# Antibody Fv variants against a Mesorhizobium DUF2312 protein

The target is a DUF2312 domain-containing protein from Mesorhizobium, possibly a single domain of it. The site lies on its helices and mixes aromatic and aliphatic side chains with histidines and charged groups.

Target sequence: MRLPAMSLQEDIGRVEQHIREIEQRIERQRAVITQAEENGLPTDGPSNFLWFLKETLSLSRDHLARLLADEFRARDS

Starting Fv: VH: EVQLVQSGAEVKKPGESLKISCKGSGYTDTNSPIGWVRQMPGKGLEWMGIIFLRSSGTRYSPSFQGQVTISADKSITTAYLQWSSLKASDTAMYYCARLRLPGEPGDWILWGQGTLVTVSS VL: DIVMTQTPLSSPVTLGQPASISCRSSQSLQYSPNINKLSWLQQRPGQPPRLLIYEASNRASGVPDRFSGSGAGTDFTLKISRVEAEDVGVYYCMQTLQPLITFGGGTKVEIK

Here is the predicted structure of the unmutated complex.
Amino acid sequence: MRLPAMSLQEDIGRVEQHIREIEQRIERQRAVITQAEENGLPTDGPSNFLWFLKETLSLSRDHLARLLADEFRARDS
Amino acid sequence: EVQLVQSGAEVKKPGESLKISCKGSGYTDTNSPIGWVRQMPGKGLEWMGIIFLRSSGTRYSPSFQGQVTISADKSITTAYLQWSSLKASDTAMYYCARLRLPGEPGDWILWGQGTLVTVSS
Amino acid sequence: DIVMTQTPLSSPVTLGQPASISCRSSQSLQYSPNINKLSWLQQRPGQPPRLLIYEASNRASGVPDRFSGSGAGTDFTLKISRVEAEDVGVYYCMQTLQPLITFGGGTKVEIK
Repeated sequence: MRLPAMSLQEDIGRVEQHIREIEQRIERQRAVITQAEENGLPTDGPSNFLWFLKETLSLSRDHLARLLADEFRARDS
Repeated sequence: EVQLVQSGAEVKKPGESLKISCKGSGYTDTNSPIGWVRQMPGKGLEWMGIIFLRSSGTRYSPSFQGQVTISADKSITTAYLQWSSLKASDTAMYYCARLRLPGEPGDWILWGQGTLVTVSS
Repeated sequence: DIVMTQTPLSSPVTLGQPASISCRSSQSLQYSPNINKLSWLQQRPGQPPRLLIYEASNRASGVPDRFSGSGAGTDFTLKISRVEAEDVGVYYCMQTLQPLITFGGGTKVEIK
């Protein structure tokens, strides 16, 4: 029995989109932190958000890797 | 089905230590972050902090920083909330919650059943 | 830190009539175009919280269509089109944009 190709492909596409959005948000957050530093403002809050985004990105990349491995196995079976 | 199962109710005295648990069961993504929430009797919900089980990375809300310890055992999909010295003001219901990643749609929060902690002399 | 302000504090409603709950955030909750990280929770007496609405307007699985969410940016609304006895409880808004997750103060819905 093979997995539905459309369902797995849809999942891969959704996770790829989430990764792009997280990467964009990380870049914006880096700019926020840099501006706070340049203005002598506290960076604790913005840095915690950056940490959360980085943790999330790592998890999303792991998720994508698992989906791609599943796609490869479905193709070879 | 996916569930968060918390440890049982506790009755303690001021000054005692306590560690309560939140275990994922069923198909639980061990990578999803777990948060802890306090609800004092008759009051609203208060976020205490969050932990990512995979990395053990942890962040606390300011009013809870230094007051509790959040930790995890990834091997058994379990998060912990711990006090070194309980106060009567720690009397509350404590919930754990599983959060899905930011930016993902769908059902992205799942709540444990709660652990009632009563601290009285 | 994102402060969530919820009104009213209490909403007594005649059975079968609508209820409306407002939530305002101190900062925009927009994550990306058309996505706002605002959720609504229901807590029935003696029960843990339950997710009703995510991303401002999407009903969670199993939530009746009499519940609807709307709003963007800093202003959000939960509506119950026809309040039923089972809807009694406290409703919270919750922001999930930033990791210091914060809740509104709650709105008690009760039958008068």

Numbering is sequential along each chain and follows no antibody scheme. All structures and outcomes here are computed predictions, with no experimental check behind them.

In the starting model, CDR-H2 meets the target between N48 and D62, and CDR-H3 reaches target H18, T56, L59 and S60. The light chain contacts target E21, F49 and F52. Each step is compared with the parent sequence, meaning the best design up to that point.

## Step 1: heavy S55D/light L97I

Heavy S55D/light L97I is predicted to be severely damaging, and the parent sequence stays. Heavy S55 in CDR-H2 hydrogen-bonds to target E55, while light L97 in CDR-L3 only grazes target R25 and F49. The variant cannot be placed reliably on the target. Repulsion between the new aspartate and target E55 is a plausible cause, although the two replacements are not separated.

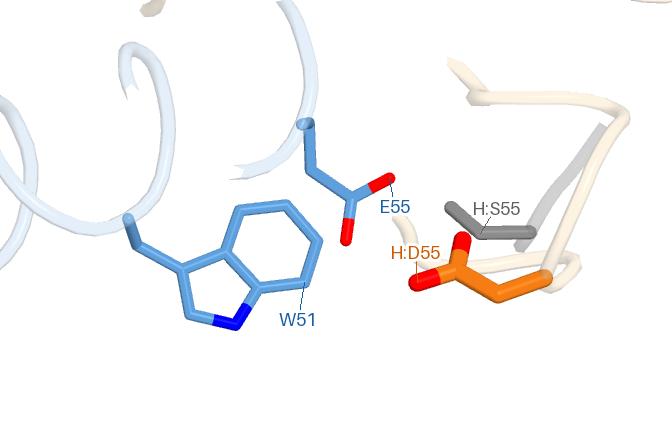
Heavy S55D near target W51 and E55, with the old side chain in gray, the new one in orange and target residues in blue. Here and below, any dashes link polar atoms that lie close in one sampled model; only those that persist from model to model count as bonds in the text.

## Step 2: heavy R54K/S55G

The prediction for heavy R54K/S55G is that it is damaging, so the pair is dropped. In CDR-H2, heavy R54 hydrogen-bonds to target S58, lies against L59 and forms a salt bridge with D62. The variant's binding mode is too uncertain to give new contacts. Lysine keeps the charge, whereas glycine removes the hydroxyl that bonds to target E55 and loosens the backbone, making heavy S55G the likelier cause.

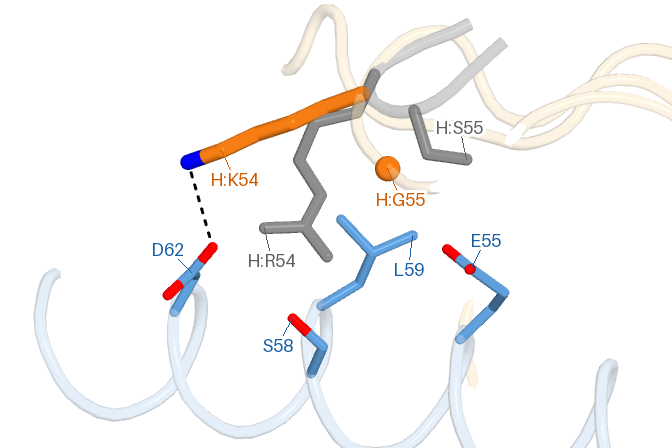
Heavy R54K/S55G with target E55, S58, L59 and D62.

## Step 3: heavy E104P

Heavy E104P is predicted to be tolerated, with no clear gain, and is not carried forward. The CDR-H3 glutamate makes only marginal contact with target H63, while proline rests against both V15 and H63. The added contact does not by itself improve the design.

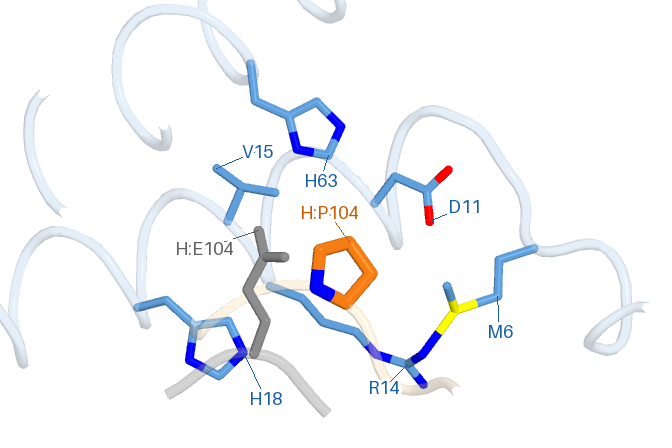
Heavy E104P among target V15, H18 and H63, with the old binder superposed on the new pose.

## Step 4: heavy G103F

Heavy G103F is predicted to be advantageous and enters the parent sequence. In CDR-H3, glycine offers a backbone hydrogen bond to target H18. Phenylalanine exchanges this for contact with target V15, S60 and H63. The ring probably covers enough surface to outweigh the lost bond.

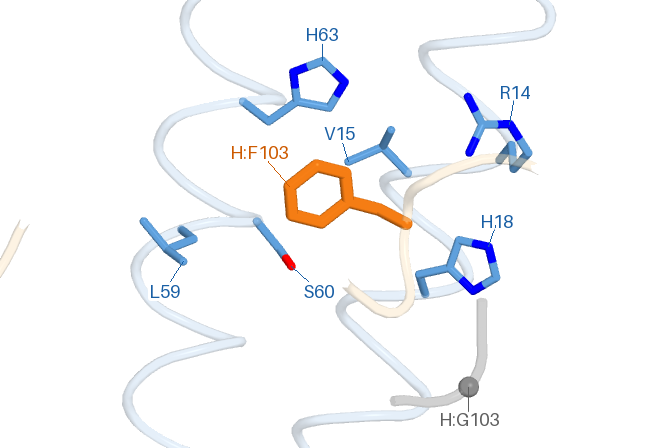
Heavy G103F with target V15, H18, S60 and H63, the old binder overlaid on the new pose.

## Step 5: heavy N31S

A neutral outcome is predicted for heavy N31S, leaving the parent sequence unchanged. Asparagine and serine both sit against target L59 from this CDR-H1 position, so the smaller polar side chain appears to serve equally well.

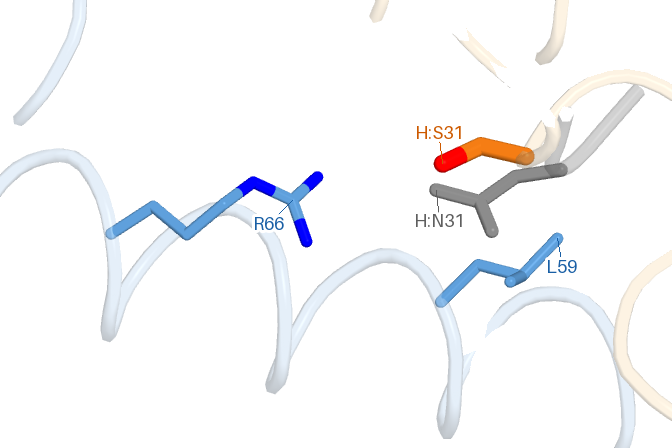
Heavy N31S beside target L59 and R66.

## Step 6: heavy P102D

Heavy P102D is predicted to be damaging and is set aside. The CDR-H3 proline rests on target T56, whereas aspartate lies against target H18. In this setting the loop gives up a rigid, nonpolar residue for a charge that finds no salt bridge, which may account for the loss.

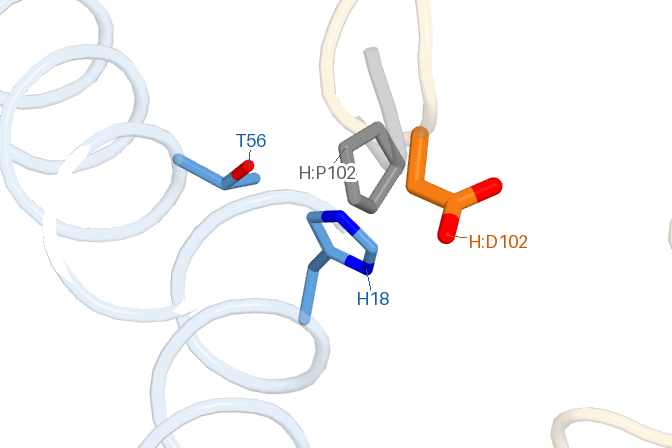
Heavy P102D with target H18 and T56.

## Step 7: heavy R59K/light Y31F

Together, heavy R59K/light Y31F are predicted to be damaging, and neither is kept. Lysine in CDR-H2 preserves the arginine's hydrogen bond to target N48 and its contact with W51. In CDR-L1, light Y31 now leans on target R25 and F49, but phenylalanine only brushes E21 and I22. Light Q98 gains contact with target F49. The weaker CDR-L1 contact is the more visible loss, though either replacement could contribute.

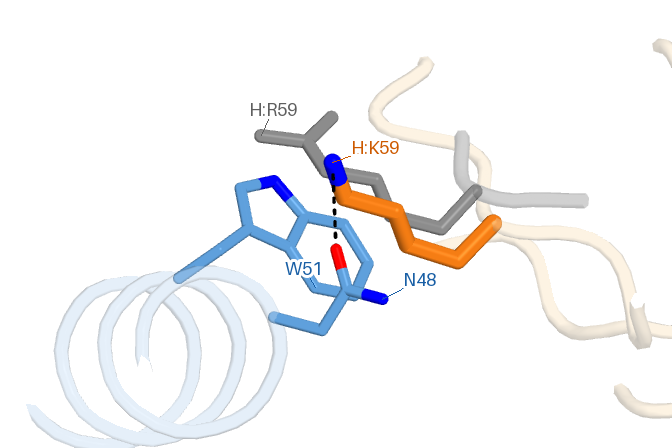
Heavy R59K next to target N48 and W51.

## Step 8: heavy F52R

Heavy F52R is predicted to be strongly damaging, so the phenylalanine stays. This CDR-H2 ring nestles among target W51, F52, E55 and L59, and with arginine no dependable complex emerges. The largely hydrophobic patch seems poorly suited to a charged group, even with a glutamate nearby.

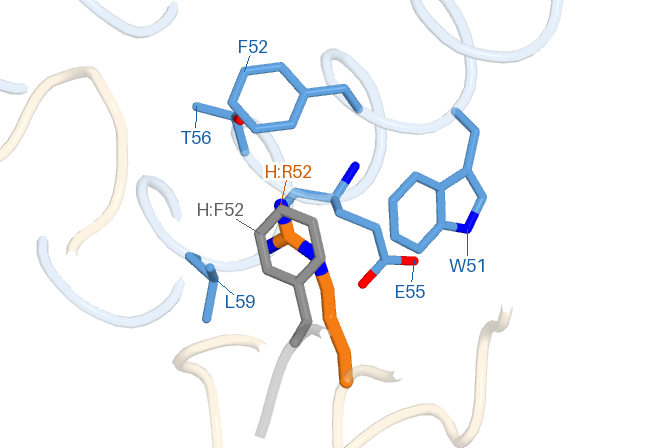
Heavy F52R amid target W51, F52, E55, T56 and L59.

## Step 9: heavy R54Y/P105Q

A damaging effect is predicted for heavy R54Y/P105Q, and the parent sequence stands. Tyrosine only skims target S58, L59 and D62, losing the arginine's hydrogen bond and salt bridge. Heavy position 105 in CDR-H3 has no consistent target contact with either residue, while heavy L101 gains contact with target T56. Losing the charge pair is the simplest explanation, but removing the proline could also alter the loop.

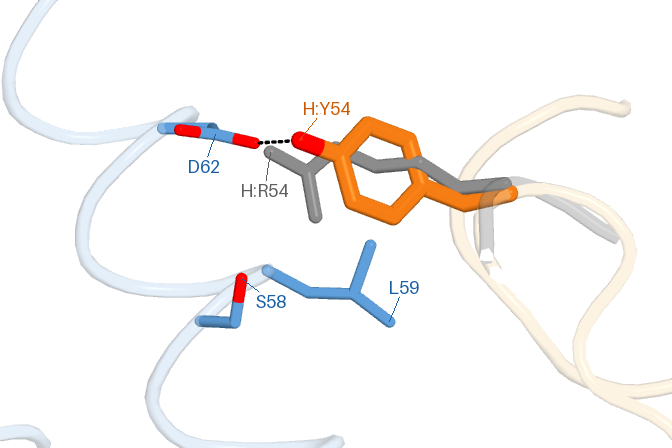
Heavy R54Y with target S58, L59 and D62.

## Step 10: heavy N31F/light P99V

Heavy N31F/light P99V is predicted to be tolerated, without displacing the parent sequence. The phenylalanine loses the contact that heavy N31 makes with target L59. In CDR-L3, valine covers target N48, F49 and F52 just as proline does. This suggests that the CDR-H1 contact is dispensable and that either compact nonpolar residue fits at light position 99.

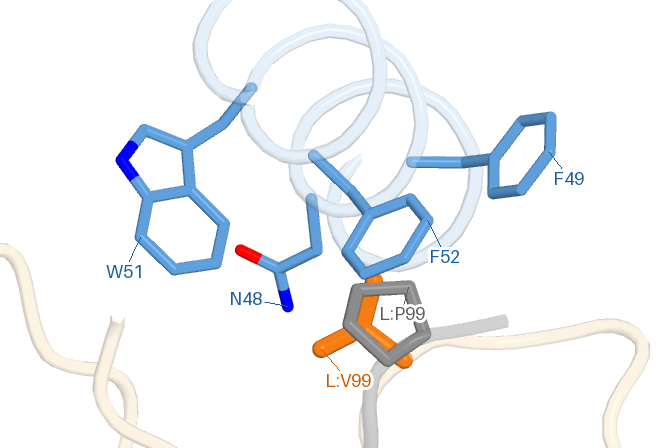
Light P99V against target N48, F49, W51 and F52.

## Step 11: heavy P102D/E104P

The pair heavy P102D/E104P is predicted to be advantageous, and both replacements are carried forward. The Fv shifts on the target. Where heavy P102 meets target T56, aspartate now contacts L59, S60 and H63, with a backbone hydrogen bond to S60, a hydrogen bond to H63 and a salt bridge to R66. Heavy E104 has no lasting contact in the parent sequence, whereas proline sits on target H18.

Elsewhere, heavy L101 leaves target L59 for F52 and a backbone hydrogen bond to H18. Heavy P33 takes over from heavy N31 at target L59, and heavy I50 loses target W51.

Alone, heavy P102D is damaging on this same parent sequence, and heavy E104P is neutral on the starting one. The new proline may shape the loop so that the aspartate can reach its polar partners.

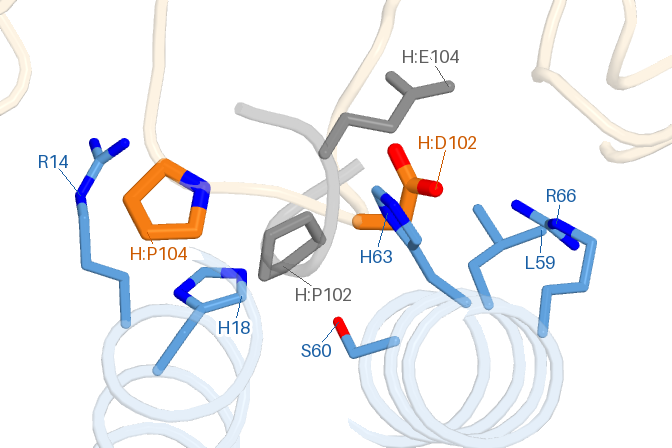
Heavy P102D/E104P with target H18, L59, S60, H63 and R66, the old binder superposed on the new pose.

## Step 12: heavy F103S

Heavy F103S is predicted to be highly damaging and is discarded. The phenylalanine spans target D11, R14, V15 and H63, while serine scarcely reaches H18. Heavy D102 also loses its hold on target H63. Heavy N31 replaces heavy P33 at target L59, and heavy I50 returns to target W51. The ring therefore seems both to cover surface and to support the shifted arrangement.

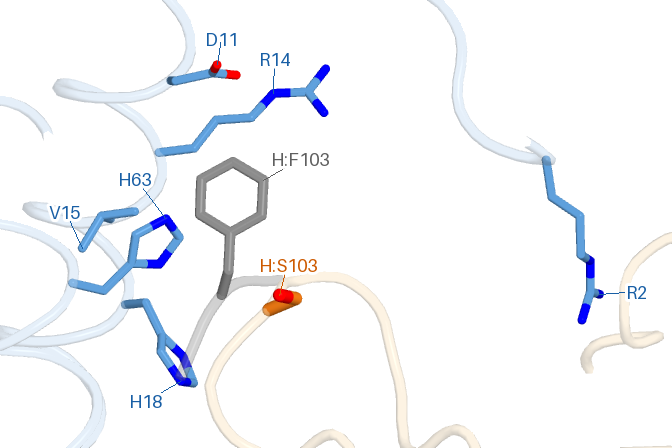
Heavy F103S with target D11, R14, V15, H18 and H63.

## Step 13: heavy R54K

On its own, heavy R54K is predicted to be advantageous, and it joins the parent sequence. At this stage the arginine engages only target D62. Lysine keeps that salt bridge and recovers the hydrogen bond to target S58 and the contact with L59, while heavy P104 gains target R14 and V15. The shorter cation may fit the shifted pose better. This also points to heavy S55G as the problem in step 2, although the backgrounds differ.

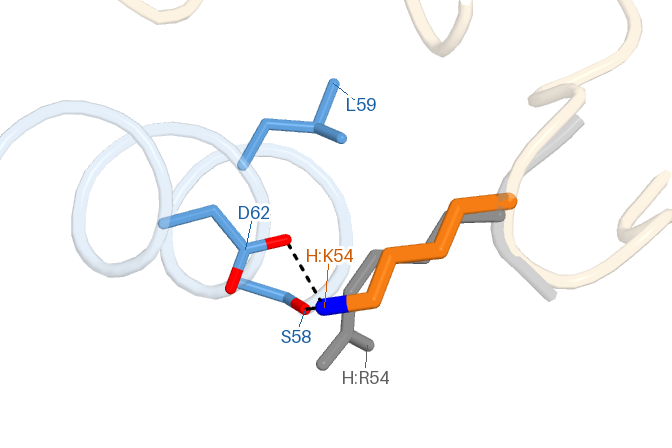
Heavy R54K beside target S58, L59 and D62.

## Step 14: heavy D29F/light I35R

An advantageous outcome is predicted for heavy D29F/light I35R, giving a new parent sequence. In CDR-L1, light I35 hardly meets target E21, whereas arginine forms a salt bridge with it and hydrogen-bonds to H18. In CDR-H1, heavy D29 gives up a salt bridge to target R66, and the phenylalanine finds no stable contact. Heavy N31 hydrogen-bonds to target R66 instead. The contacts suggest a benefit from the arginine, but no variant isolates it.

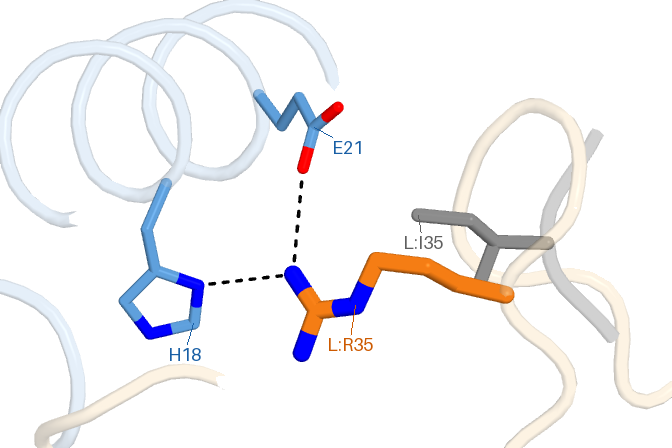
Light I35R with target H18 and E21.

## Step 15: heavy G57Y

Heavy G57Y is predicted to be severely damaging, and glycine is retained. The CDR-H2 glycine lies just within reach of target W51 and E55. Tyrosine presses against both and hydrogen-bonds to the backbone of target N48. However, heavy F52 loses target W51, and heavy K54 loses target S58 and L59. The bulky ring probably makes its own contacts at the expense of more valuable ones.

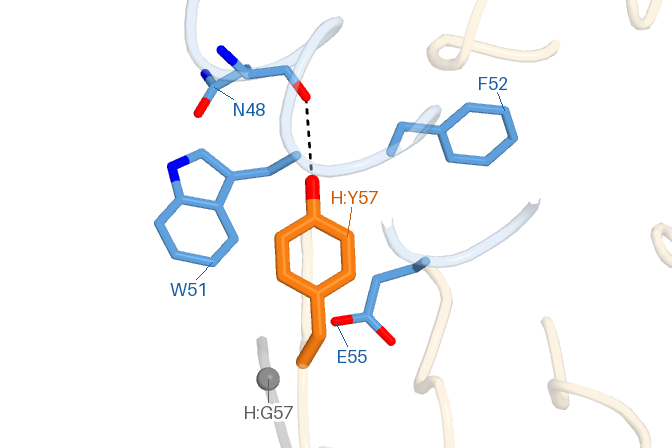
Heavy G57Y near target N48, W51, F52 and E55.

## Step 16: heavy N31S

In the current background, heavy N31S is predicted to be tolerated, and the parent sequence remains as it is. The asparagine's hydrogen bond to target R66 gives way to a faint serine contact with L59. That bond apparently adds little.

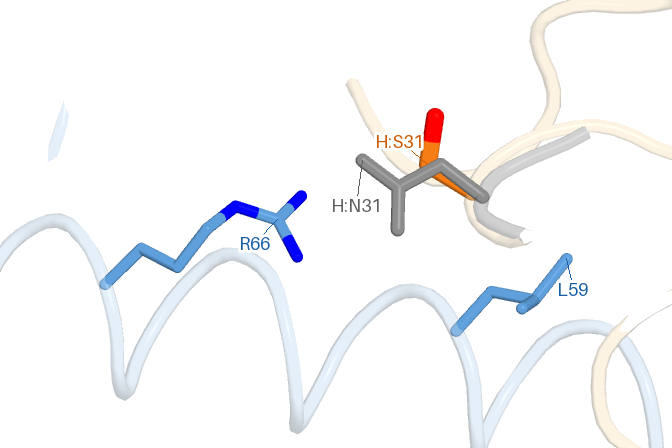
Heavy N31S with target L59 and R66.

## Step 17: heavy N31S/P33T

Heavy N31S/P33T is predicted to be damaging and is not adopted. Serine again loses the hydrogen bond to target R66. At heavy position 33, proline and threonine both just graze target L59, and heavy K54 gains closer contact with target D62. These contacts do not explain the decline. Since heavy N31S alone is neutral, the threonine is implicated, perhaps through a change in CDR-H1 shape.

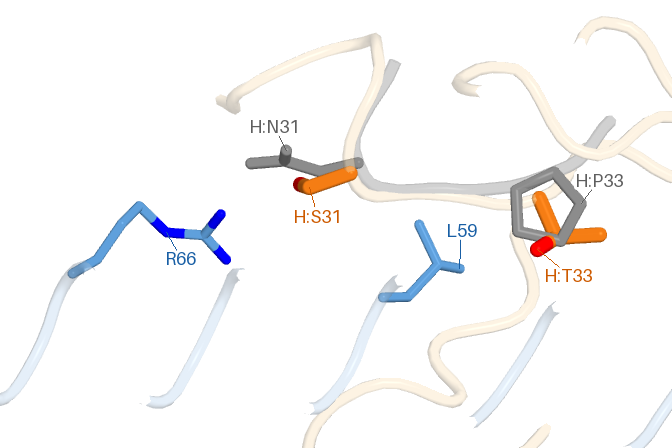
Heavy N31S/P33T near target L59 and R66.

## Step 18: light L97H

Light L97H is predicted to be tolerated but brings no clear benefit, so leucine stays. The CDR-L3 leucine makes glancing contact with target R25, F49 and F52, while histidine settles against F49. Firmer contact from this position seems to matter little.

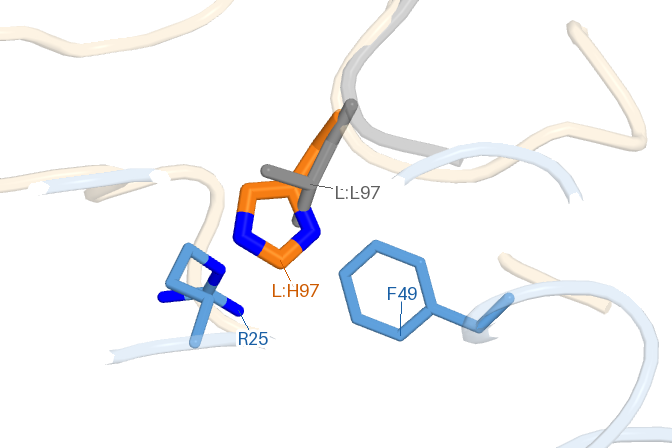
Light L97H beside target R25 and F49.

## The resulting design

The best design is the parent sequence from step 14, carrying heavy D29F/R54K/P102D/G103F/E104P and light I35R. It is predicted to be far better than the start, and its interface is modelled with confidence.

Final Fv: VH: EVQLVQSGAEVKKPGESLKISCKGSGYTFTNSPIGWVRQMPGKGLEWMGIIFLKSSGTRYSPSFQGQVTISADKSITTAYLQWSSLKASDTAMYYCARLRLDFPPGDWILWGQGTLVTVSS VL: DIVMTQTPLSSPVTLGQPASISCRSSQSLQYSPNRNKLSWLQQRPGQPPRLLIYEASNRASGVPDRFSGSGAGTDFTLKISRVEAEDVGVYYCMQTLQPLITFGGGTKVEIK

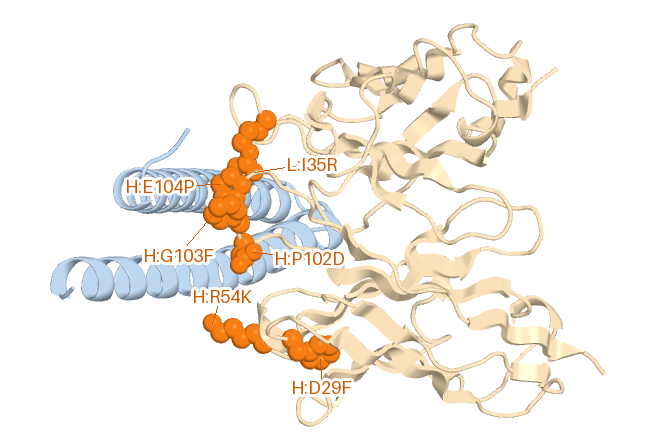
The whole final complex, with the target in pale blue, the binder in pale orange and side chains that differ from the start as orange spheres.

## What this target wants from a binder

In CDR-H2, the predictions favor an aromatic ring at heavy 52 against target W51, F52 and L59, flanked by polar partners. Heavy S55 bonds to target E55 and heavy R59 to target N48. A cation at heavy 54 pairs with target D62, with lysine preferred in the final pose.

In CDR-H3, they favor a large hydrophobic ring at heavy 103 against target V15 and H63. Aspartate at heavy 102 reaches target H63 and R66, but is favored only alongside proline at heavy 104.

On the light chain, a compact nonpolar residue at 99 suits target F49 and F52. Light Y31 near target R25 and light R35 opposite target E21 also look useful, though the evidence comes from paired replacements. Heavy 31 and light 97 accept the alternatives tried.

The predictions argue against arginine at heavy 52, a small side chain at heavy 103 and bulk at heavy 57. With less certainty, they also disfavor an acid or glycine at heavy 55, loss of the charge at heavy 54 and loss of the proline at heavy 33.